Substitutions in a nanobody directed at the sulfurtransferase complex subunit TusB

Target, TusB from Neptunomonas: MSTLHTLNKAPSNSSLWHDCQRALQAGDTLLLIENGVYGCADDTFTAQIIAADIKVYALRADLAARGITLSGDSGVAVASDDDFIRLSIENNKVISWF

Starting nanobody (VHH, 124 residues): QVQLVESGGGLVQTGDSLRLSCAASGRISSDSRMGWFRQAPGKERELVAAISGSGSSTYYADFAKGRFTISRDNAKNMLYLRMSSLKPEDTAVYYCAAKVPVNESKPEEEERYWGQGTQVTVSS

This is the structural model for those sequences.
């Protein structure tokens, strides 16, 4: 049973990020949206999550709006709006962290 | 309560078109993301297409692109799958699915609900 987690706040909201991280389970997906895409700038954090068998995406529109470009070896995938729809329905559960 | 009822399946020939319908009721609303899955005998259920609540965003699996169209009518609370150029490998039970909040007090948590399925059989 897999869960899609979405996170819309920057990592400076440490309590929300901590709560989300505690809820993540191997095989889950984390999709960073809105200000959550600033989490892509923290390679240490994203590496830890990916090492725990979590797939990490950042929403294309939110990256573009903030001028963020992912490095090719970040381990974070770019998700389109179509990918967001796919991830939402493919996973059994969705939890929105806001 | 959440209800999804598929219809429109049947036996057709290679090259035919078919439209599946899914009547949604209960806590399934115009905000609910929805989709179609299919399951052939001995295979895992696979996503065919998905659509946003408004209908403005859609996703299609590679095998469905150019042949299948997902749509919805929020006034009637209906989901559709128009299938054209059908092939024997499209033979499967087709399931309607919707993402619905676990309960009214936890709208931040959603679960996927299934219909009963409708059989599509494509003969050569």
């Amino acid at each position: 049973m897999s869960t899609l987690h979405t996170l819309n706040k920057a990592p400076s909201n440490s309590s929300l990020w901590h709560d989300c991280q505690r809820a993540l389970q191997a095989g889950d997906t984390l999709l960073l949206i809105e200000n959550g895409v600033y989490g892509c700038a923290d390679d240490t954090f994203t590496a830890q999550i990916i090492a725990a068998d979590i797939k990490v995406y950042a929403l294309r529109a939110d990256l573009a709006a903030r001028g963020i470009t992912l490095s090719g070896d970040s381990g974070v995938a770019v998700a389109s709006d179509d990918d967001f729809i796919r991830l939402s329905i493919e996973n059994n559960k969705v939890i929105s962290w806001f | 309560q959440v209800q999804l009822v598929e219809s429109g399946g049947g036996l057709v020939q290679t090259g035919d078109s078919l439209r599946l319908s899914c009547a949604a009721s209960g806590r399934i609303s115009s905000d609910s993301r929805m989709g179609w899955f299919r399951q052939a005998p001995g295979k895992e259920r696979e996503l065919v297409a998905a659509i946003s609540g408004s209908g403005s965003s859609t996703y299609y699996a590679d095998f469905a692109k150019g042949r299948f169209t997902i749509s919805r009518d929020n006034a009637k609370n209906m989901l559709y799958l128009r299938m054209s150029s059908l092939k024997p490998e499209d033979t499967a039970v087709y399931y309607c699915a919707a993402k619905v909040p676990v309960n009214e007090s936890k709208p931040e948590e959603e679960e996927r609900y299934w219909g009963q399925g409708t059989q599509v059989t494509v003969s050569s």

The site on TusB comprises a helical stretch from Asp81 to Glu90, a loop at Asn91 and Asn92, and a strand from Lys93 to Trp97, followed by Phe98. The nanobody meets the helix mainly with CDR1, CDR2 and framework residues, while CDR3 runs along the loop and strand. Numbering is sequential along each chain, without an antibody scheme. All structures and binding effects described here are computed, not measured. Each trial is built on, and compared with, the current lead, initially the starting nanobody.

Trial 1 combines Ser52Lys in CDR2 with Arg112Ala in CDR3, and the variant is predicted to bind far worse. In the lead, Ser52 rests against target Ile85, and Arg112 hydrogen-bonds to the backbone of target Ile89 and Glu90. The variant cannot be placed reliably on TusB, so lost hydrogen bonds and crowding by lysine both remain possible causes.

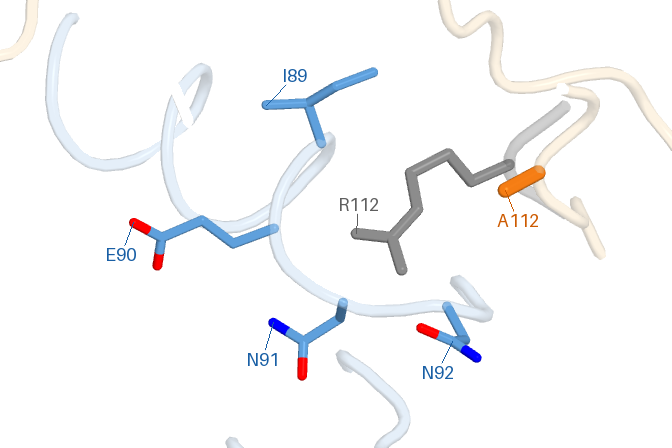
Arg112Ala beside target Ile89 to Asn92, with the old side chain gray, the new one orange and target residues blue. These views use one predicted model apiece and draw its polar contacts as dashes; only those that persist from model to model count as bonds in the text.

Trial 2, Ala50Val with Thr58Ser in CDR2, is predicted to bind worse. Valine keeps alanine's contact with target Ile89 and also reaches Ile85, but the nanobody's Ser57 loses its own contact with Ile85. Position 58 only grazes target Asp82 in either form. The bulkier valine may displace nearby packing, although neither substitution is tested alone.

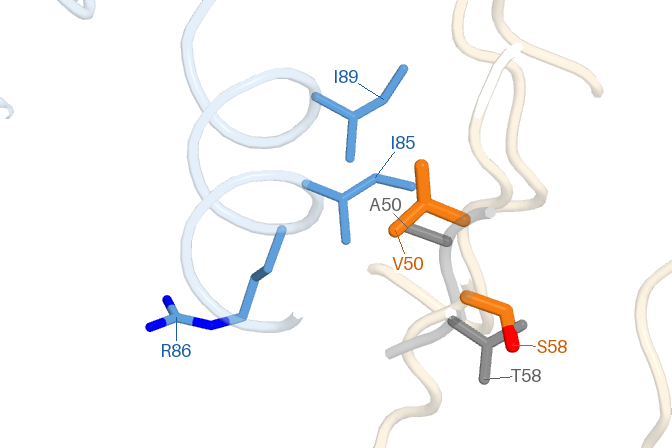
Ala50Val and Thr58Ser with target Ile85, Arg86 and Ile89.

In trial 3, Tyr59Asp in CDR2 gives far worse predicted binding. Tyrosine lies against target Arg86. Aspartate forms a salt bridge with that arginine, but also touches target Asp82 and sits near Asp83, while framework Leu47 loses contact with target Ile89. Loss of the ring and repulsion between acids probably outweigh the new ion pair.

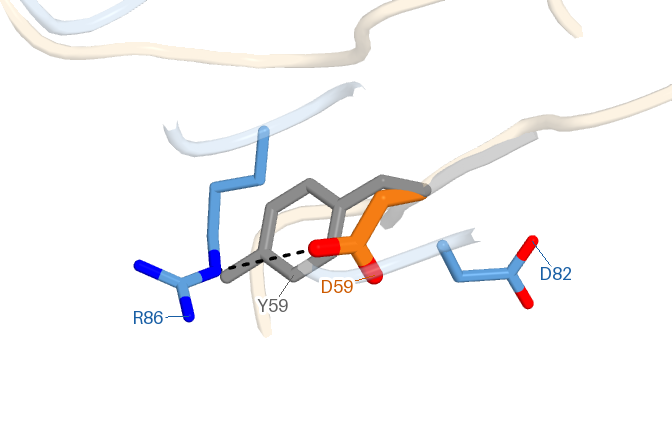
Tyr59Asp with target Asp82 and Arg86.

Trial 4 pairs Ser57Ile in CDR2 with Glu109Ile in CDR3, and is predicted to bind better. Whereas serine touches only target Ile85, Ile57 extends across Asp81 and Asp82 as well. Ile109 still lies against target Lys93, but lacks the glutamate's salt bridge to it and its contact with Ile95. Broader coverage of the helix could explain the gain, though the separate contributions are unknown. Both substitutions enter the current lead.

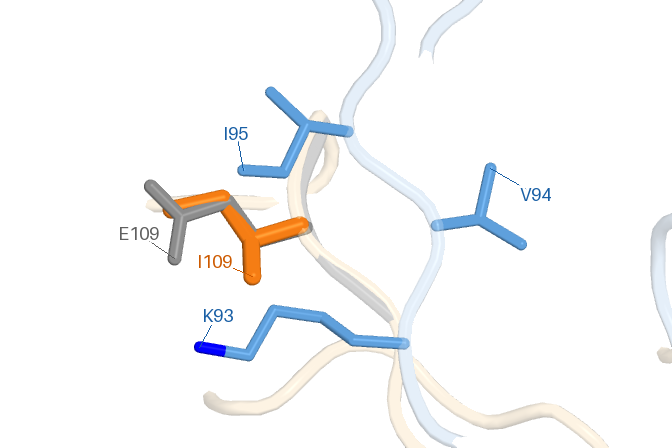
Glu109Ile with target Lys93, Val94 and Ile95.

With Ile57Val and Tyr59Gln, trial 5 is predicted to bind worse. Valine touches the same helix residues as isoleucine, and glutamine keeps the contact with target Arg86 while adding Asp82. The contacts alone do not explain the decline, but both new side chains are smaller and may cover the helix less fully.

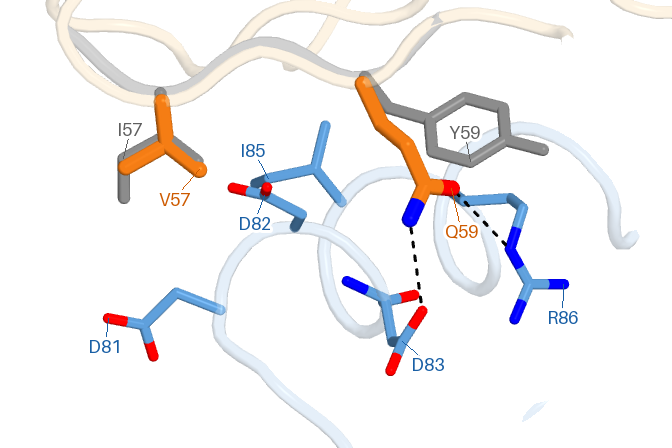
Ile57Val and Tyr59Gln with target Asp81, Asp82, Asp83, Ile85 and Arg86.

Trial 6 makes the CDR3 substitution Glu110Tyr, and predicted binding is worse. The main-chain hydrogen bond from this position to target Val94 survives, and the ring adds packing against the same valine. Nothing in these contacts accounts for the loss, which shows that extra contact need not help.

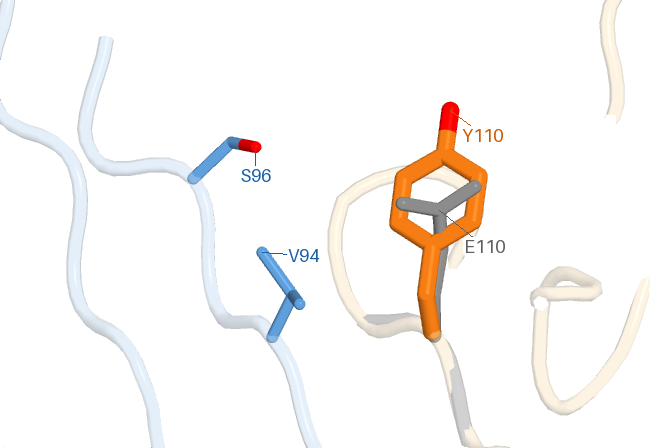
Glu110Tyr with target Val94 and Ser96.

Trial 7 introduces Ala97Val and Ala98Pro at the base of CDR3, a pair predicted to bind far worse. Both alanines lie at the fringe of contact with target Ile89, and the variant yields no dependable model of the complex. Proline removes a backbone hydrogen-bond donor and valine adds bulk, so either might disturb the strand that supports CDR3.

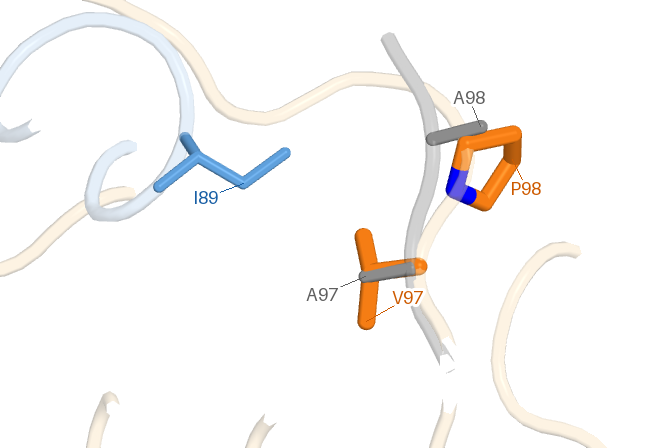
Ala97Val and Ala98Pro near target Ile89, with the variant overlaid on the lead's pose.

In trial 8, Arg33Val in CDR1 is predicted to bind better. In the current lead, arginine contacts target Ile85 and Ser88 and hydrogen-bonds to the serine. Valine gives up that bond but touches Ile85, Ser88 and Ile89. The nanobody's Lys99 also shifts its packing from target Lys93 to Ser88 and Ile89, and its Lys106 reaches target Phe98. A compact nonpolar group appears to suit the isoleucine patch better than a long charged one. Val33 is carried forward.

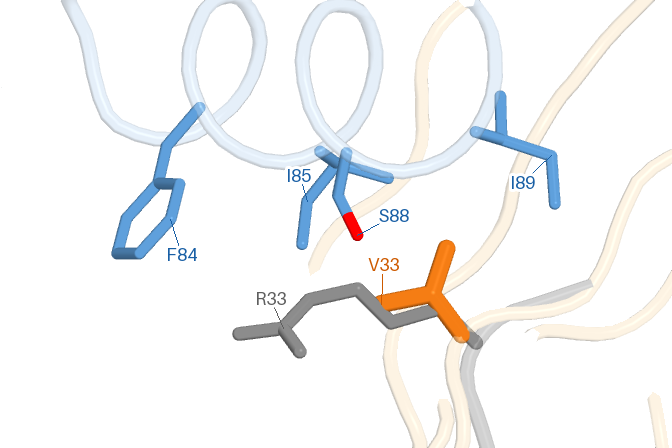
Arg33Val with target Phe84, Ile85, Ser88 and Ile89.

Trial 9, Glu111Thr in CDR3, leaves predicted binding about the same. Glutamate only brushes target Asn92 and Lys93, and threonine brushes Asn92, suggesting that the charge here contributes little. The current lead keeps Glu111.

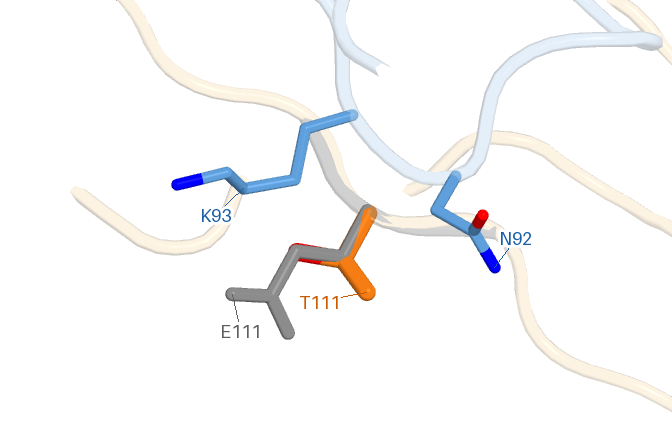
Glu111Thr with target Asn92 and Lys93.

Trial 10 combines Lys99Tyr and Arg112His in CDR3, with far worse binding predicted. Lys99 hydrogen-bonds to the backbone of target Ser88, Asn91 and Asn92, whereas tyrosine retains only the bond to Ser88. His112 bonds to the backbone of target Ile89 and Asn91, but loses the bonds to Glu90 and Asn92. The nanobody's Ala97, Lys106 and Pro107 also lose contacts. Helix ends expose carbonyl oxygens, which long, positively charged side chains probably satisfy better than these rings.

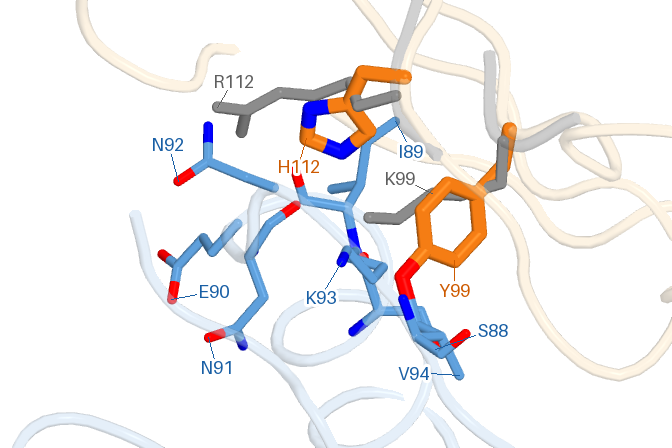
Lys99Tyr and Arg112His with target Ser88 to Val94.

For trial 11, Glu111Tyr, the prediction is far worse binding. The glutamate makes only marginal contact with the target, yet no trustworthy pose emerges once it is replaced by tyrosine. Since threonine is tolerated, the large ring is a likelier cause than the lost charge, though how it interferes is unclear.

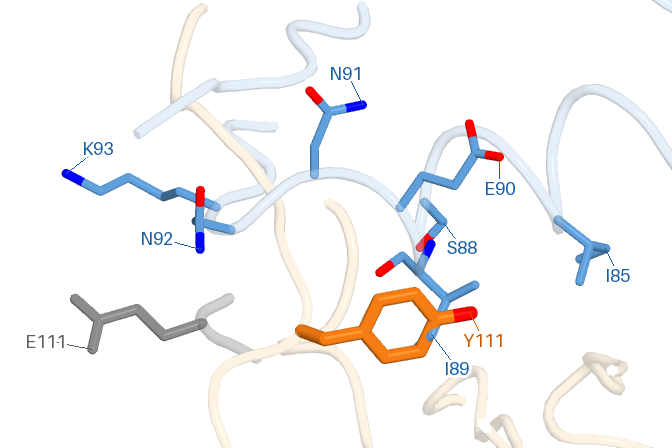
Glu111Tyr near target Ile85 and Ser88 to Lys93, with the variant overlaid on the lead's pose.

Trial 12, Ile57Asp with Tyr59Leu, is predicted to bind far worse. Asp57 keeps contact with target Ile85 but no longer touches Asp81 or Asp82, as might be expected of like charges. Leucine still meets target Arg86, though without tyrosine's flat face. Elsewhere, the nanobody's Val33 loses target Ile85 and its Lys99 loses the bond to Asn92. Either substitution could contribute.

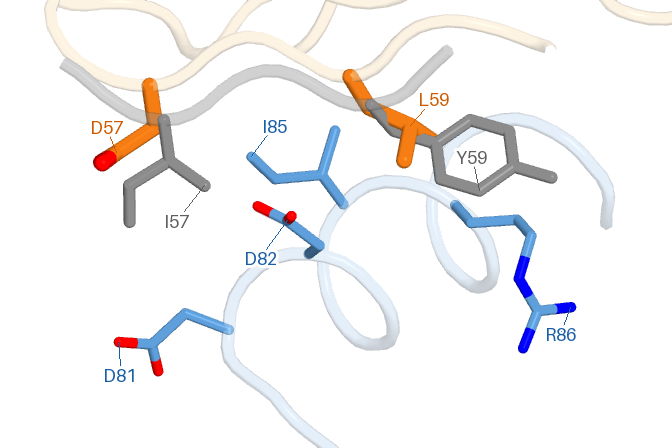
Ile57Asp and Tyr59Leu with target Asp81, Asp82, Ile85 and Arg86.

In trial 13, Val33Ala together with Pro107Ser in CDR3 makes predicted binding worse. Alanine merely grazes target Ile89, where valine spans Ile85, Ser88 and Ile89. Serine gives up proline's packing against target Ile95 and Trp97 and scarcely reaches Ser96. Nonpolar contact thus shrinks on both helix and strand, and either loss might explain the result.

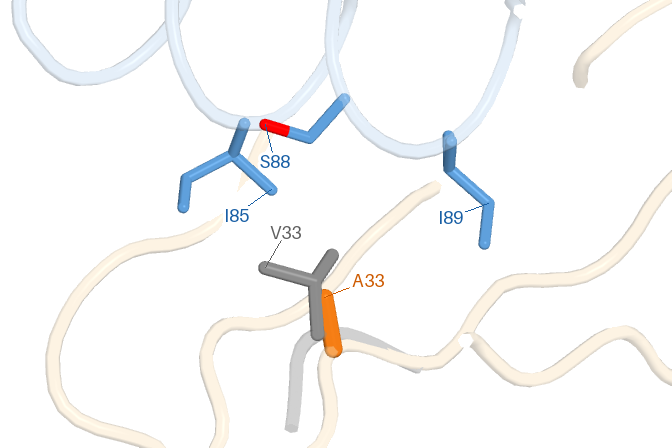
Val33Ala with target Ile85, Ser88 and Ile89.

Trial 14 tests Ser52Thr, and predicted binding is essentially unchanged. Both residues sit against target Ile85, so the added methyl group seems to fit without benefit. Ser52 stays in the current lead.

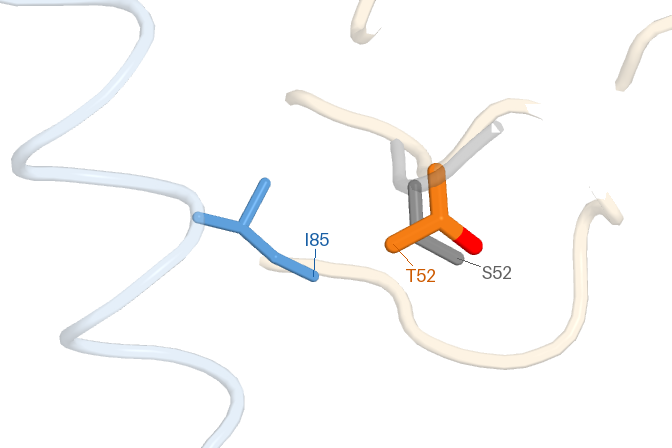
Ser52Thr with target Ile85.

Trial 15 couples Lys99Arg with Arg112His and is predicted to bind far worse. Arg99 hydrogen-bonds to target Ser88 but loses lysine's bonds to the backbone of Asn91 and Asn92. His112 bonds to the backbone of target Ser88, Ile89, Asn91 and Asn92, though not Glu90, and the nanobody's Ala97, Lys106 and Pro107 again lose contacts. Keeping a positive charge at 99 does not rescue the histidine variant. As trial 10 also contains Arg112His, that substitution could underlie both results.

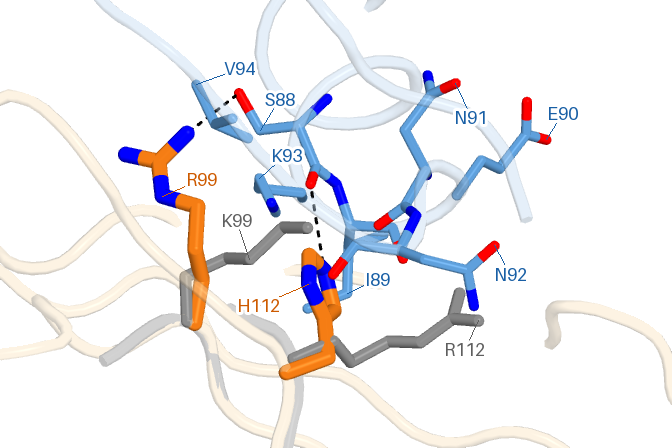
Lys99Arg and Arg112His with target Ser88 to Val94.

Trial 16 brings together Gly35Pro in CDR1 and Glu108Leu in CDR3, and far worse binding is predicted. Proline loses glycine's faint contact with target Ile89. Leu108 preserves the main-chain hydrogen bond to target Ser96 but not the packing against Phe98. The nanobody's Leu47, Ile57 and Ala97 also lose helix contacts, perhaps because proline distorts the strand around position 35, although the substitutions are not separated.

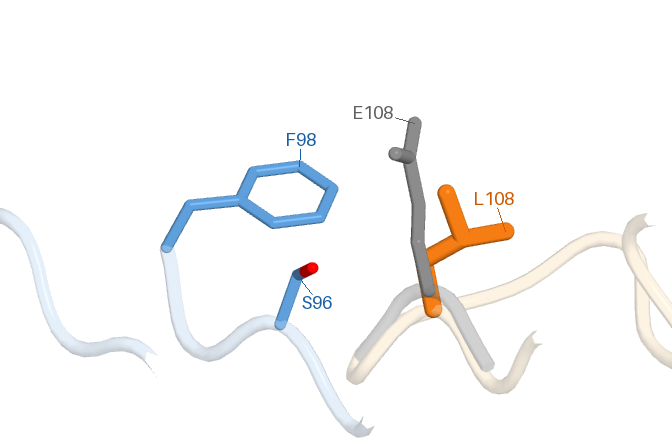
Glu108Leu with target Ser96 and Phe98.

The best design overall is the lead from trial 8, carrying Arg33Val, Ser57Ile and Glu109Ile. It is predicted to bind far better than the starting nanobody, and its interface is modelled with confidence.

Final nanobody: QVQLVESGGGLVQTGDSLRLSCAASGRISSDSVMGWFRQAPGKERELVAAISGSGSITYYADFAKGRFTISRDNAKNMLYLRMSSLKPEDTAVYYCAAKVPVNESKPEIEERYWGQGTQVTVSS

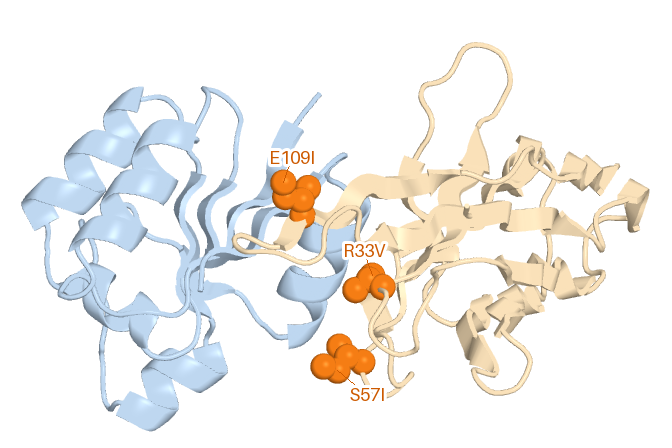
The final complex, with TusB pale blue, the nanobody pale orange and side chains that differ from the start as orange spheres.

Against the TusB helix, the predictions favor nonpolar cover of target Ile85 and Ile89. On the nanobody this means valine at 33 and, in the best design, isoleucine at 57, supported by framework Phe37 and Leu47. Serine or threonine serves at 52, and tyrosine at 59 lies against target Arg86. Where the helix ends, the favored designs keep Lys99 and Arg112 bonded to the target backbone. Along the strand, positions 108 and 110 pair through their main chains with target Ser96 and Val94, while Pro107 and Ile109 cover target Ile95, with no apparent need for a salt bridge to Lys93.

The predictions disfavor aspartate at 59 near the target's acidic Asp81 to Asp83 stretch, and tyrosine at 110 or 111. On the less direct evidence of paired substitutions, they also argue against aspartate at 57, proline at 35 or 98, less nonpolar surface at 33 or 107, and replacement of Lys99 or Arg112.